Shaping a nanobody against a helix of a Paenibacillus YraN protein

The target was a YraN family protein from Paenibacillus, or possibly one domain of it. The site lay mainly along a helix near its amino terminus, together with a neighbouring loop and strand.

Target sequence: MTKSRKAAGTEGERLAQEHLALYGYEILDVNWRCKAGELDIVAKKDGTLIFVEVRARTASSMHAFGAPQESVDYRKRMKLRRLAEIYLLQTGRSGVPVRFDVIAVTLASIGGASDIRHIQNAL

Starting nanobody: EVQLVESGGGLVQAGESLRLSCAASGSISGARLLGWYRQPPGKQREGVAAIYSNDLLDYAESVKGRFAISKANAKNTVYLQMNSLRPEDTAVYYCKVWLGKDNYWGQGTQVTVSS

Modelled complex:
């Protein structure tokens, strides 16, 4: 993984948090880790717990590789569901409604505008 | 604790302009989100314009091209320039500062656009 991709991922996660705050989400955890893996953002809105996967690319990367992927493949879905179950147990939130979202972020390479797309119920 | 005071609202005719100001009582340096929201009569509060931490600007579709958000960090102030006002822009306008955990809201300023 290149330094450029790590920097874009970190900036994308930061902007996704700001987007969530703008639209009334309460952010509970960021980069939550357990033995089985990592959850990017855990948020809450209207009594629902939302697990948010962040996908980020720079504008130059988009020209080479296309837009950030907004869907989640089957293998990743299974992993996210397992991580969510562990989160619910460890935080004492069993029985809380859950949702899985994707936030796709496109970052400007140089001083330009970024784009943020929030896809609810992406699993 | 940060206190926010909105000013610049009032009664205007359709097509006119207003500039709203939001003065903070403390530092807003490092704010992760600066925003303007509005609550039209009988409706829920809705986002109007925002500045993200990377200075990305975001606008509601209904105000794009007419409204402009800006800030002056040295003055701890956020602005909303509202041009080509319409009766449907009538609302109480609120500013918001989000520092990463804490939300700070102003008390609101009334904007009334008559036709």
């Amino acid at each position: 993984m290149t330094k450029s991709r790590k920097a874009a991922g970190t900036e994308g996660e930061r902007l996704a948090q700001e987007h969530l705050a703008l639209y009334g989400y309460e952010i509970l955890d960021v980069n939550w880790r357990c033995k089985a893996g990592e959850l990017d953002i855990v948020a809450k809105k209207d009594g629902t717990l939302i697990f948010v996967e962040v996908r980020a690319r720079t504008a130059s990367s988009m020209h080479a590789f296309g837009a950030p992927q907004e869907s989640v493949d089957y293998r990743k879905r299974m992993k996210l569901r397992r991580l969510a179950e562990i989160y619910l147990l460890q935080t004492g939130r069993s029985g809380v409604p859950v949702r899985f979202d994707v936030i796709a972020v496109t970052l400007a390479s140089i001083g330009g505008a970024s784009d943020i797309r929030h896809i609810q119920n992406a699993l | 604790e940060v206190q926010l005071v909105e000013s610049g609202g009032g009664l205007v005719q359709a097509g006119e302009s207003l500039r709203l100001s939001c003065a903070a009582s403390g530092s807003i340096s490092g704010a992760r989100l600066l925003g303007w929201y509005r609550q039209p009569p009988g409706k829920q509060r809705e986002g109007v314009a925002a500045i993200y931490s990377n200075d990305l600007l975001d606008y509601a579709e209904s105000v794009k091209g007419r409204f402009a958000i800006s800030k002056a960090n040295a003055k701890n102030t956020v602005y909303l320039q509202m041009n080509s006002l319409r009766p449907e822009d009538t609302a109480v306008y609120y500013c918001k500062v989000w520092l990463g955990k804490d939300n700070y809201w102003g008390q609101g300023t009334q904007v009334t656009v008559s036709s």

Residues were numbered sequentially along each chain, without an antibody numbering scheme. Nothing was measured in a laboratory: every structure, and every verdict on binding, came from computation. Each mutant was built on the best design so far, the current lead, and compared with it.

The first mutant combined Tyr52Trp and Asn54Lys in the binder's CDR2 loop. Tyr52 had lain against the target's Leu15, Glu18, His19, Leu22 and Ile116, and Asn54 against Leu15. The predicted grip loosened, and no reliable binding arrangement emerged. The larger ring may have crowded the helix, or the lysine may have been repelled by the target's Arg14.

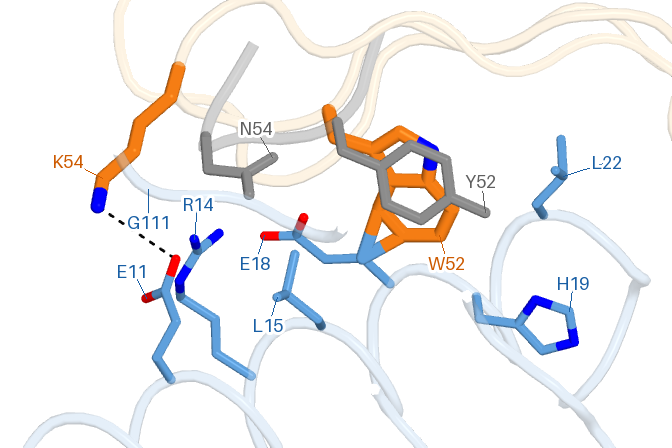
Tyr52Trp and Asn54Lys near the target's Arg14, Leu15, Glu18, His19 and Leu22, with old side chains gray, new ones orange and target residues blue. These views use one predicted model apiece and draw its polar contacts as dashes; a bond that most other predictions lack is treated as absent in the text.

Arg32Asp in CDR1 came with Ala50Tyr in CDR2. Arg32 had formed a salt bridge with the target's Glu18 and hydrogen bonds to Gln17 and the Arg14 backbone, while Ala50 touched Leu22. In this variant, the modelled hold was weaker. Its placement was uncertain, and either an acid facing Glu18 or extra bulk against Leu22 could have been responsible.

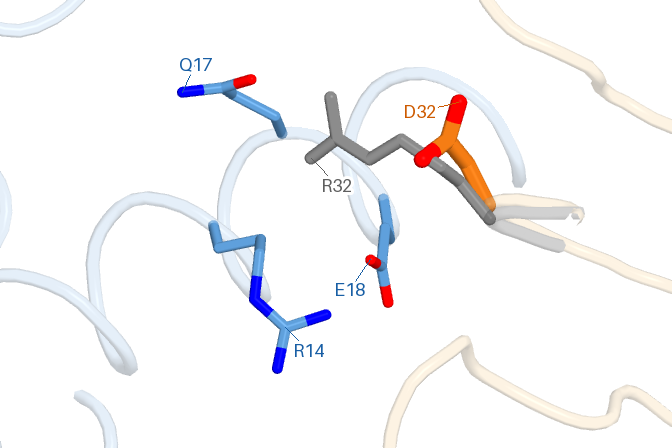
Arg32Asp, overlaid on the earlier pose, by the target's Arg14, Gln17 and Glu18.

Leu56Val shortened a CDR2 side chain that had rested on the target's Ser114. The swap made for a worse predicted binder. With no trustworthy complex to inspect, the cause remained unclear.

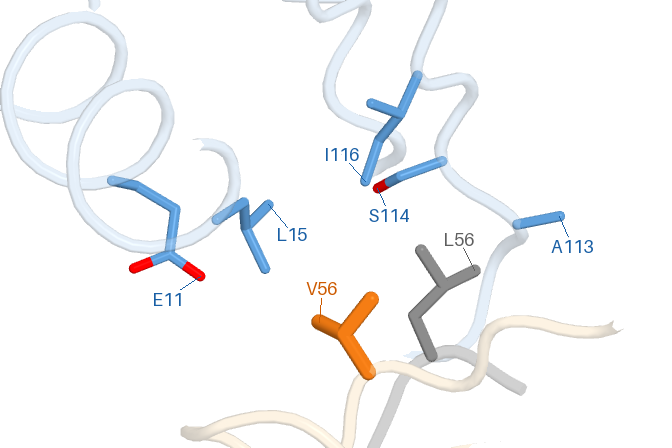
Leu56Val near the target's Leu15, Ser114 and Ile116.

Leu56Val was then paired with Asn54Leu, changing the residues that had touched the target's Ser114 and Leu15, respectively. With both swaps, predicted affinity rose, and the mutant became the current lead. Leu54 lay against the target's Glu11 and Val56 against Leu15 and Ser114. The binder's Asp58 gained contacts with His19 and Tyr23, although its Tyr37 and Lys96 lost hydrogen bonds to the target backbone. Since valine alone had hurt, Leu54 apparently supplied the benefit or allowed valine to fit.

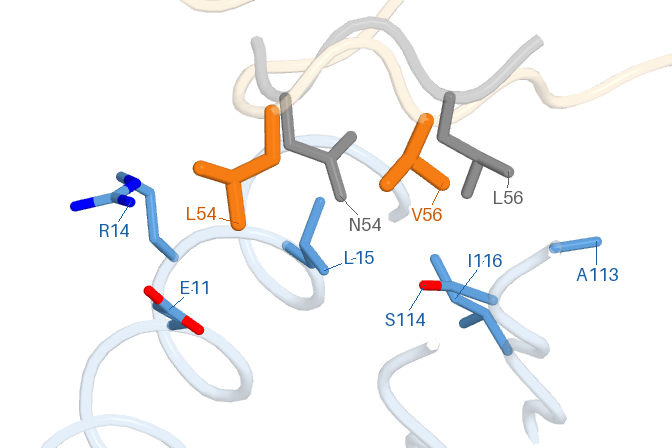
Leu56Val and Asn54Leu near the target's Glu11, Leu15 and Ser114.

Arg32Trp and Asp58Ile replaced charged residues with hydrophobic ones. Arg32 had paired with the target's Glu18, and Asp58 had hydrogen-bonded to His19 and Tyr23. The model suggested far lower affinity than before and gave no dependable complex. Neither new side chain could reproduce those polar interactions, which probably mattered.

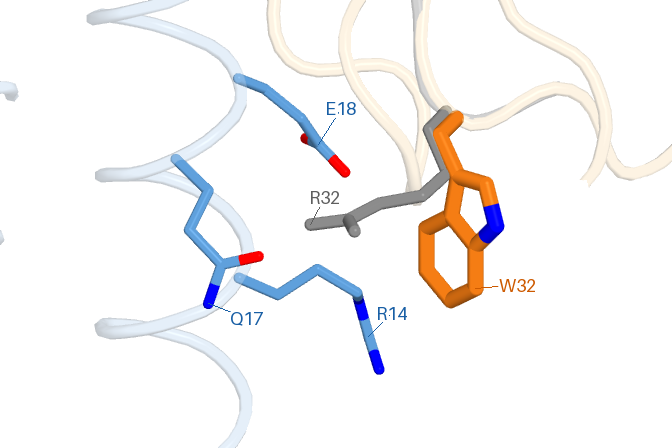
Arg32Trp, overlaid on the earlier pose, by the target's Arg14, Gln17 and Glu18.

Asp58Tyr alone altered the residue that bonded to the target's His19 and Tyr23 and touched Leu22. The prediction: a better binder, which became the current lead. Tyr58 lay against all of these residues and kept a hydrogen bond to Tyr23. The binder's Tyr52 now bonded to His19, and its Tyr37 and Lys96 recovered their bonds to the target backbone. A ring with a hydroxyl plausibly suited this partly greasy, partly polar patch.

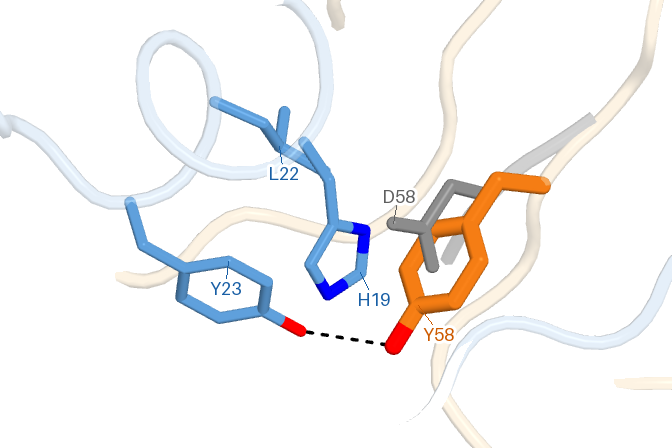
Asp58Tyr beside the target's His19, Leu22 and Tyr23.

The binder was next altered by Ser53Val and Leu54Ile. Ser53, in CDR2, had hydrogen-bonded to the target's Arg14 and Glu18, and Leu54 had leaned on Glu11. The computed grip loosened greatly, leaving the binder without a settled position. Valine lacked the bonding hydroxyl, and both replacements branched close to the backbone, which may have strained the loop.

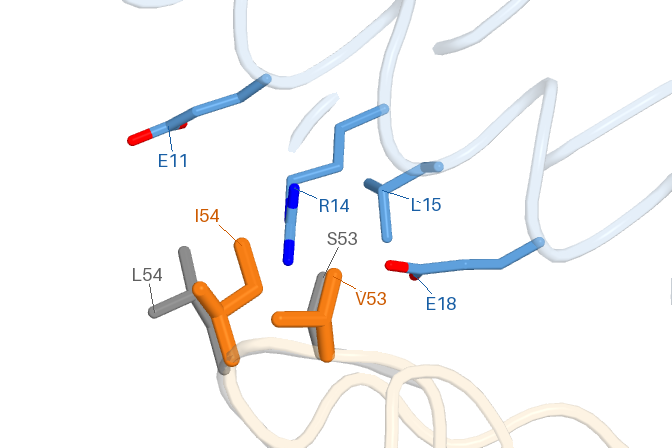
Ser53Val and Leu54Ile, overlaid on the earlier pose, by the target's Glu11, Arg14 and Glu18.

Tyr52Leu and Ser53Thr changed the ring spanning the target's Leu15, His19 and Leu22 and the serine bonded to Arg14 and Glu18. This mutant's predicted hold was weaker. Thr53 still bonded to both partners, but Leu52 touched only Glu18, and the binder's Tyr37 and Ala50 left Leu22. Reduced packing was a possible explanation, though it could not be assigned to one swap.

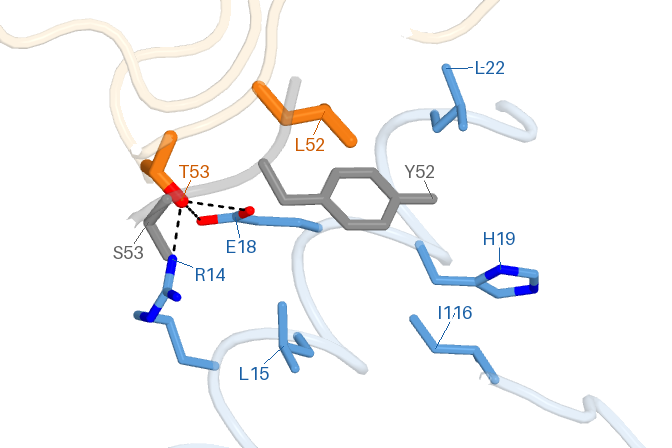
Tyr52Leu and Ser53Thr near the target's Arg14, Leu15, Glu18 and Leu22.

Tyr52Leu returned with Tyr59Phe, removing the same broad contact along the helix and changing a CDR2 residue that had no consistent target partner. The pair made for a better predicted binder and was carried forward. Leu52 touched the target's Leu15 and Glu18, Phe59 made no lasting contact, and packing on Leu22 again thinned. The contacts did not explain the gain, but the comparison cast suspicion on Thr53 in the preceding mutant.

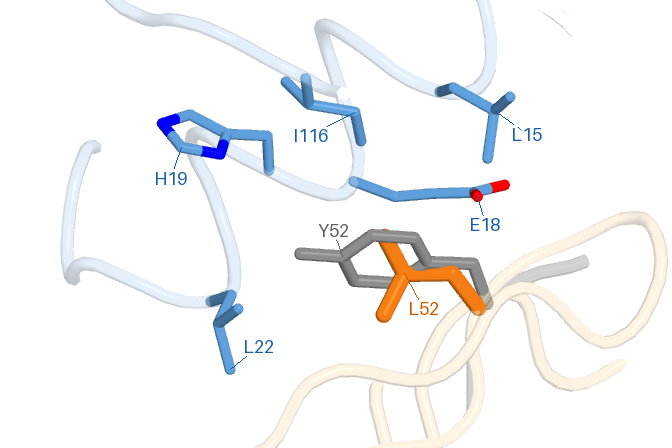
Tyr52Leu near the target's Leu15, Glu18, His19 and Leu22.

Ser53Asn and Leu54Ile revisited the serine bonded to the target's Glu18 and the leucine resting on Glu11. With these swaps, predicted affinity fell steeply, and no credible complex formed. Asparagine could make hydrogen bonds but may have been too large; isoleucine, shared with an earlier setback, was equally suspect.

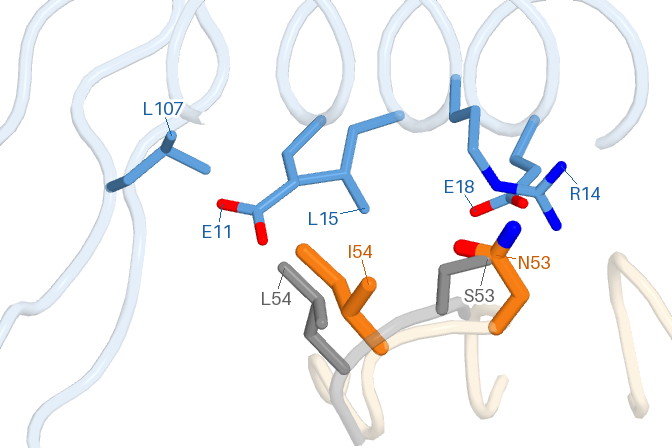
Ser53Asn and Leu54Ile, overlaid on the earlier pose, by the target's Glu11, Arg14 and Glu18.

Leu33Lys changed a CDR1 residue seated on the target's Ala21 and Leu22. The model suggested that this left affinity much lower, and it could not place the binder with confidence. Burying a charge against nonpolar side chains was the likely cost.

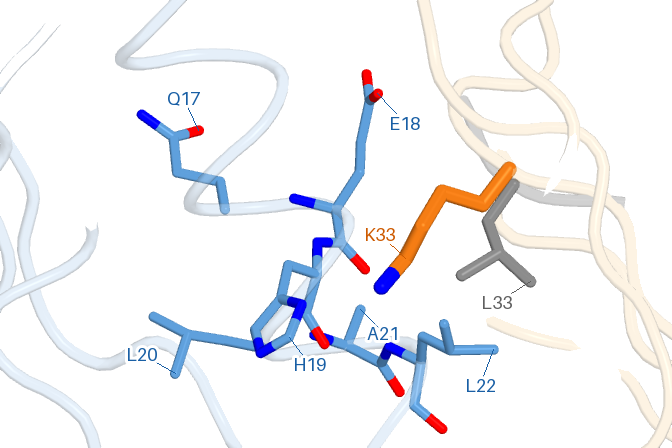
Leu33Lys, overlaid on the earlier pose, by the target's Glu18, Ala21 and Leu22.

Leu54Ala trimmed the side chain lying against the target's Glu11. The computed result: a worse binder. Ala54 had no steady partner, and the binder's Leu52 also lost its contacts with Leu15 and Glu18. Leucine's reach at position 54 therefore seemed to help seat the surrounding loop.

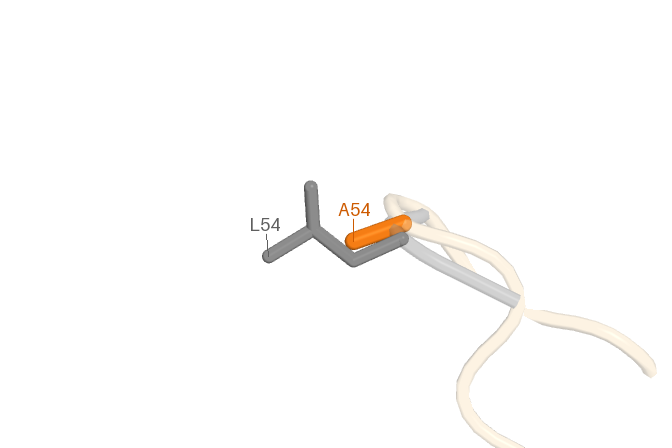
Leu54Ala, with the old binder overlaid on the new pose and no target residue near enough to draw.

Leu52Phe was combined with Trp98Leu in CDR3. Leu52 had touched the target's Leu15 and Glu18, while Trp98 covered Gln17, Glu18, Ala21 and Ile27. The expected grip loosened sharply, with no convincing arrangement. Losing tryptophan's broad face was a plausible cause, though the ring at position 52 may have contributed.

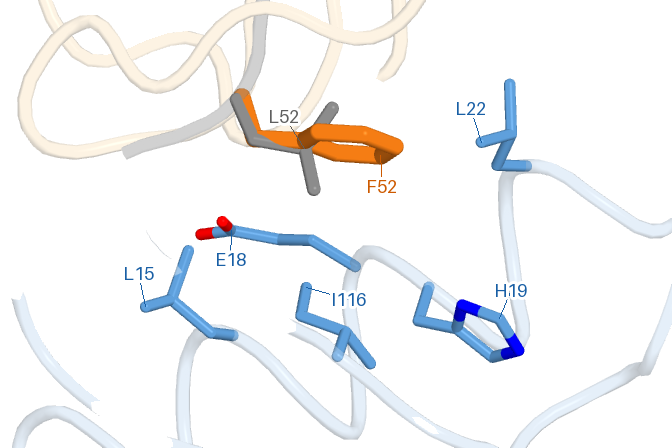
Leu52Phe, overlaid on the earlier pose, by the target's Leu15, Glu18 and His19.

Leu33Thr and Trp98Phe shrank two residues that met at the target's Ala21, with Leu33 also touching Leu22. In this variant, the predicted hold was far weaker and the pose unreliable. Together, the swaps probably left too little nonpolar surface against the helix.

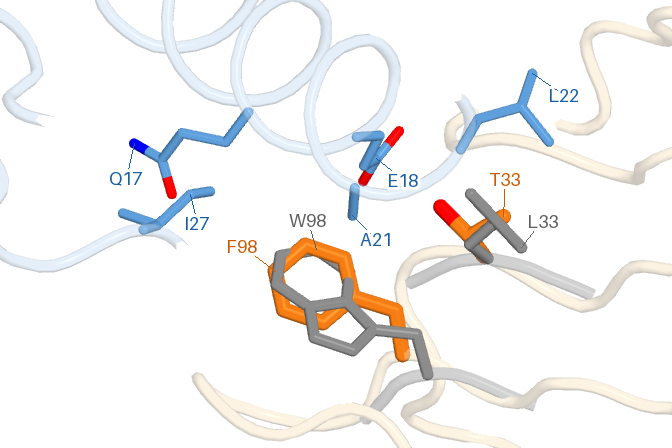
Trp98Phe and Leu33Thr near the target's Glu18, Ala21, Leu22 and Ile27.

Leu33Ile and Ser53Thr were conservative swaps at the contacts with the target's Ala21 and Leu22 and with Glu18, respectively. They made for a worse modelled binder. The old contacts survived, and both new side chains also pressed on Glu18. Their branching may have crowded it, but the contacts gave no clear explanation.

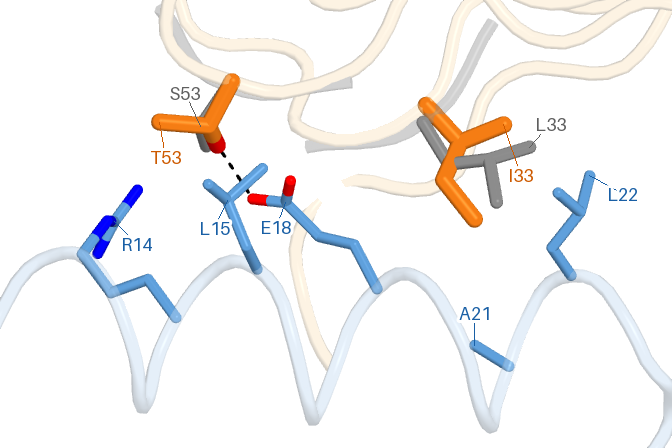
Ser53Thr and Leu33Ile around the target's Glu18, Ala21 and Leu22.

Leu33Ile was also tested with Leu54His, replacing the leucines on the target's Ala21 and Leu22 and on Glu11. With this pair, predicted affinity fell a long way. Ile33 again reached Glu18 and His54 hydrogen-bonded to Glu11, but the binder's Leu52 lost Leu15. The new bond apparently could not make up for the altered packing.

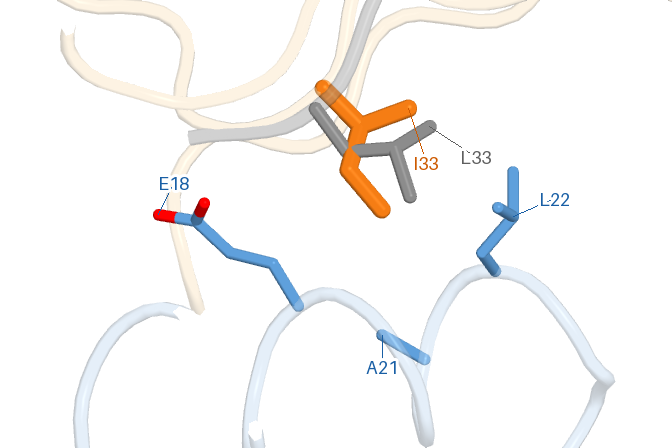
Leu33Ile beside the target's Glu18, Ala21 and Leu22.

Arg32Met and Ser53Phe replaced the residues that held the target's Glu18 by a salt bridge and hydrogen bonds. The model suggested much lower affinity and found no dependable placement. Nonpolar replacements would probably have left that carboxylate covered but without partners.

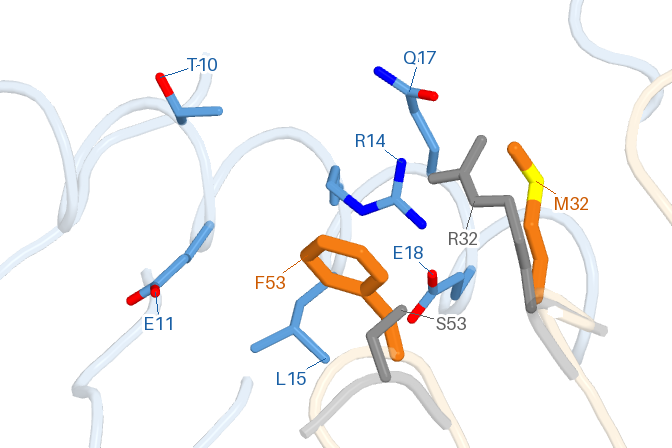
Arg32Met and Ser53Phe, overlaid on the earlier pose, by the target's Arg14, Gln17 and Glu18.

Tyr58Asp restored the original residue and was joined by Lys96Arg in CDR3. Tyr58 by then touched only the target's Leu22, and Lys96 bonded to the Ala21 backbone. The prediction: a better binder, adopted as the current lead. Asp58 bonded to His19 and Tyr23, and Arg96 kept the backbone bond. The binder's Tyr37 and Ala50 returned to Leu22, while its Trp98 lost Gln17 and Ile27. Aspartate may have suited position 58 better once Tyr52 no longer bonded to His19, but arginine could also have supplied the gain.

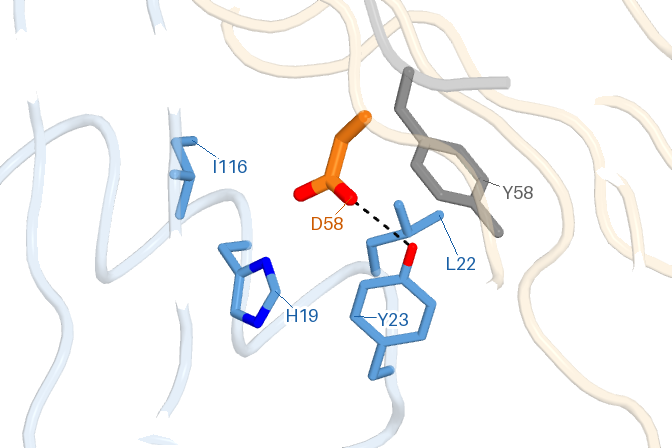
Tyr58Asp beside the target's His19, Leu22 and Tyr23.

The binder was then altered by Leu52His, at the contact with the target's Leu15 and Glu18. Its predicted grip loosened greatly. His52 kept those contacts, reached His19 and Ile116, and hydrogen-bonded to Glu18, so lost contact was not the cause. A small polar ring may have been costly to bury where leucine and the larger tyrosine had been accommodated.

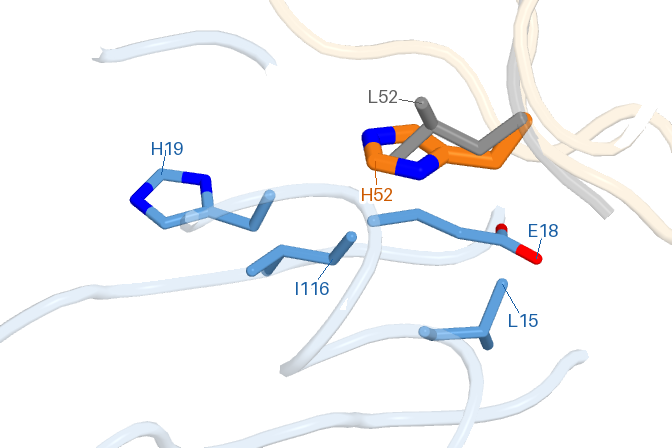
Leu52His beside the target's Leu15, Glu18, His19 and Ile116.

The best design overall carried Tyr52Leu, Asn54Leu, Leu56Val, Tyr59Phe and Lys96Arg, with Asp58 restored. It was predicted to bind far better than the starting nanobody, through a confidently modelled interface that included hydrogen bonds from the backbone of its Phe59 and Ala60 to the target's Tyr23.

Final nanobody: EVQLVESGGGLVQAGESLRLSCAASGSISGARLLGWYRQPPGKQREGVAAILSLDVLDFAESVKGRFAISKANAKNTVYLQMNSLRPEDTAVYYCRVWLGKDNYWGQGTQVTVSS

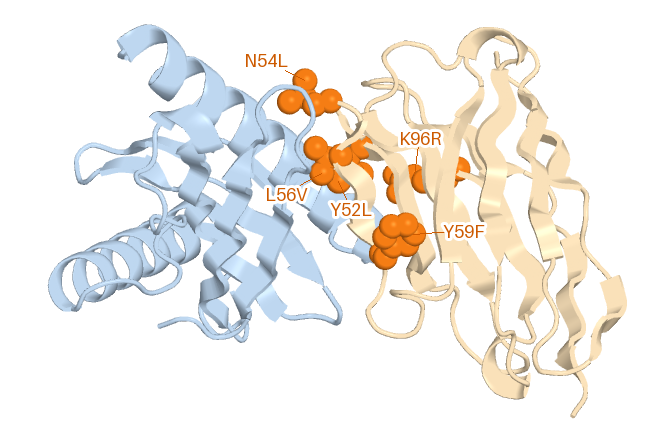
The final complex, with the target pale blue, the binder pale orange and side chains differing from the start as orange spheres.

The predictions favored a binder that met the target's Glu18 with a long positive side chain and a small hydroxyl, Arg32 and Ser53, and covered Ala21 and Leu22 with nonpolar surface from Leu33, Tyr37, Ala50 and Trp98. Support for Arg32, Ser53 and Trp98 came only from paired swaps. Toward the target's Glu11 and Leu15, the favored set was aliphatic: Leu52, Leu54 and Val56, the valine helping only if at all alongside Leu54. Position 58 did best with a hydrogen-bonding residue facing His19 and Tyr23, aspartate or tyrosine depending on context, and Arg96 supplied a donor to the Ala21 backbone. The predictions argued against a charge at position 33, histidine at 52, a shortened side chain at 54, and combinations that enlarged Ser53, shrank Trp98 or stripped Glu18 of its partners. Extra contacts alone did not ensure stronger predicted binding.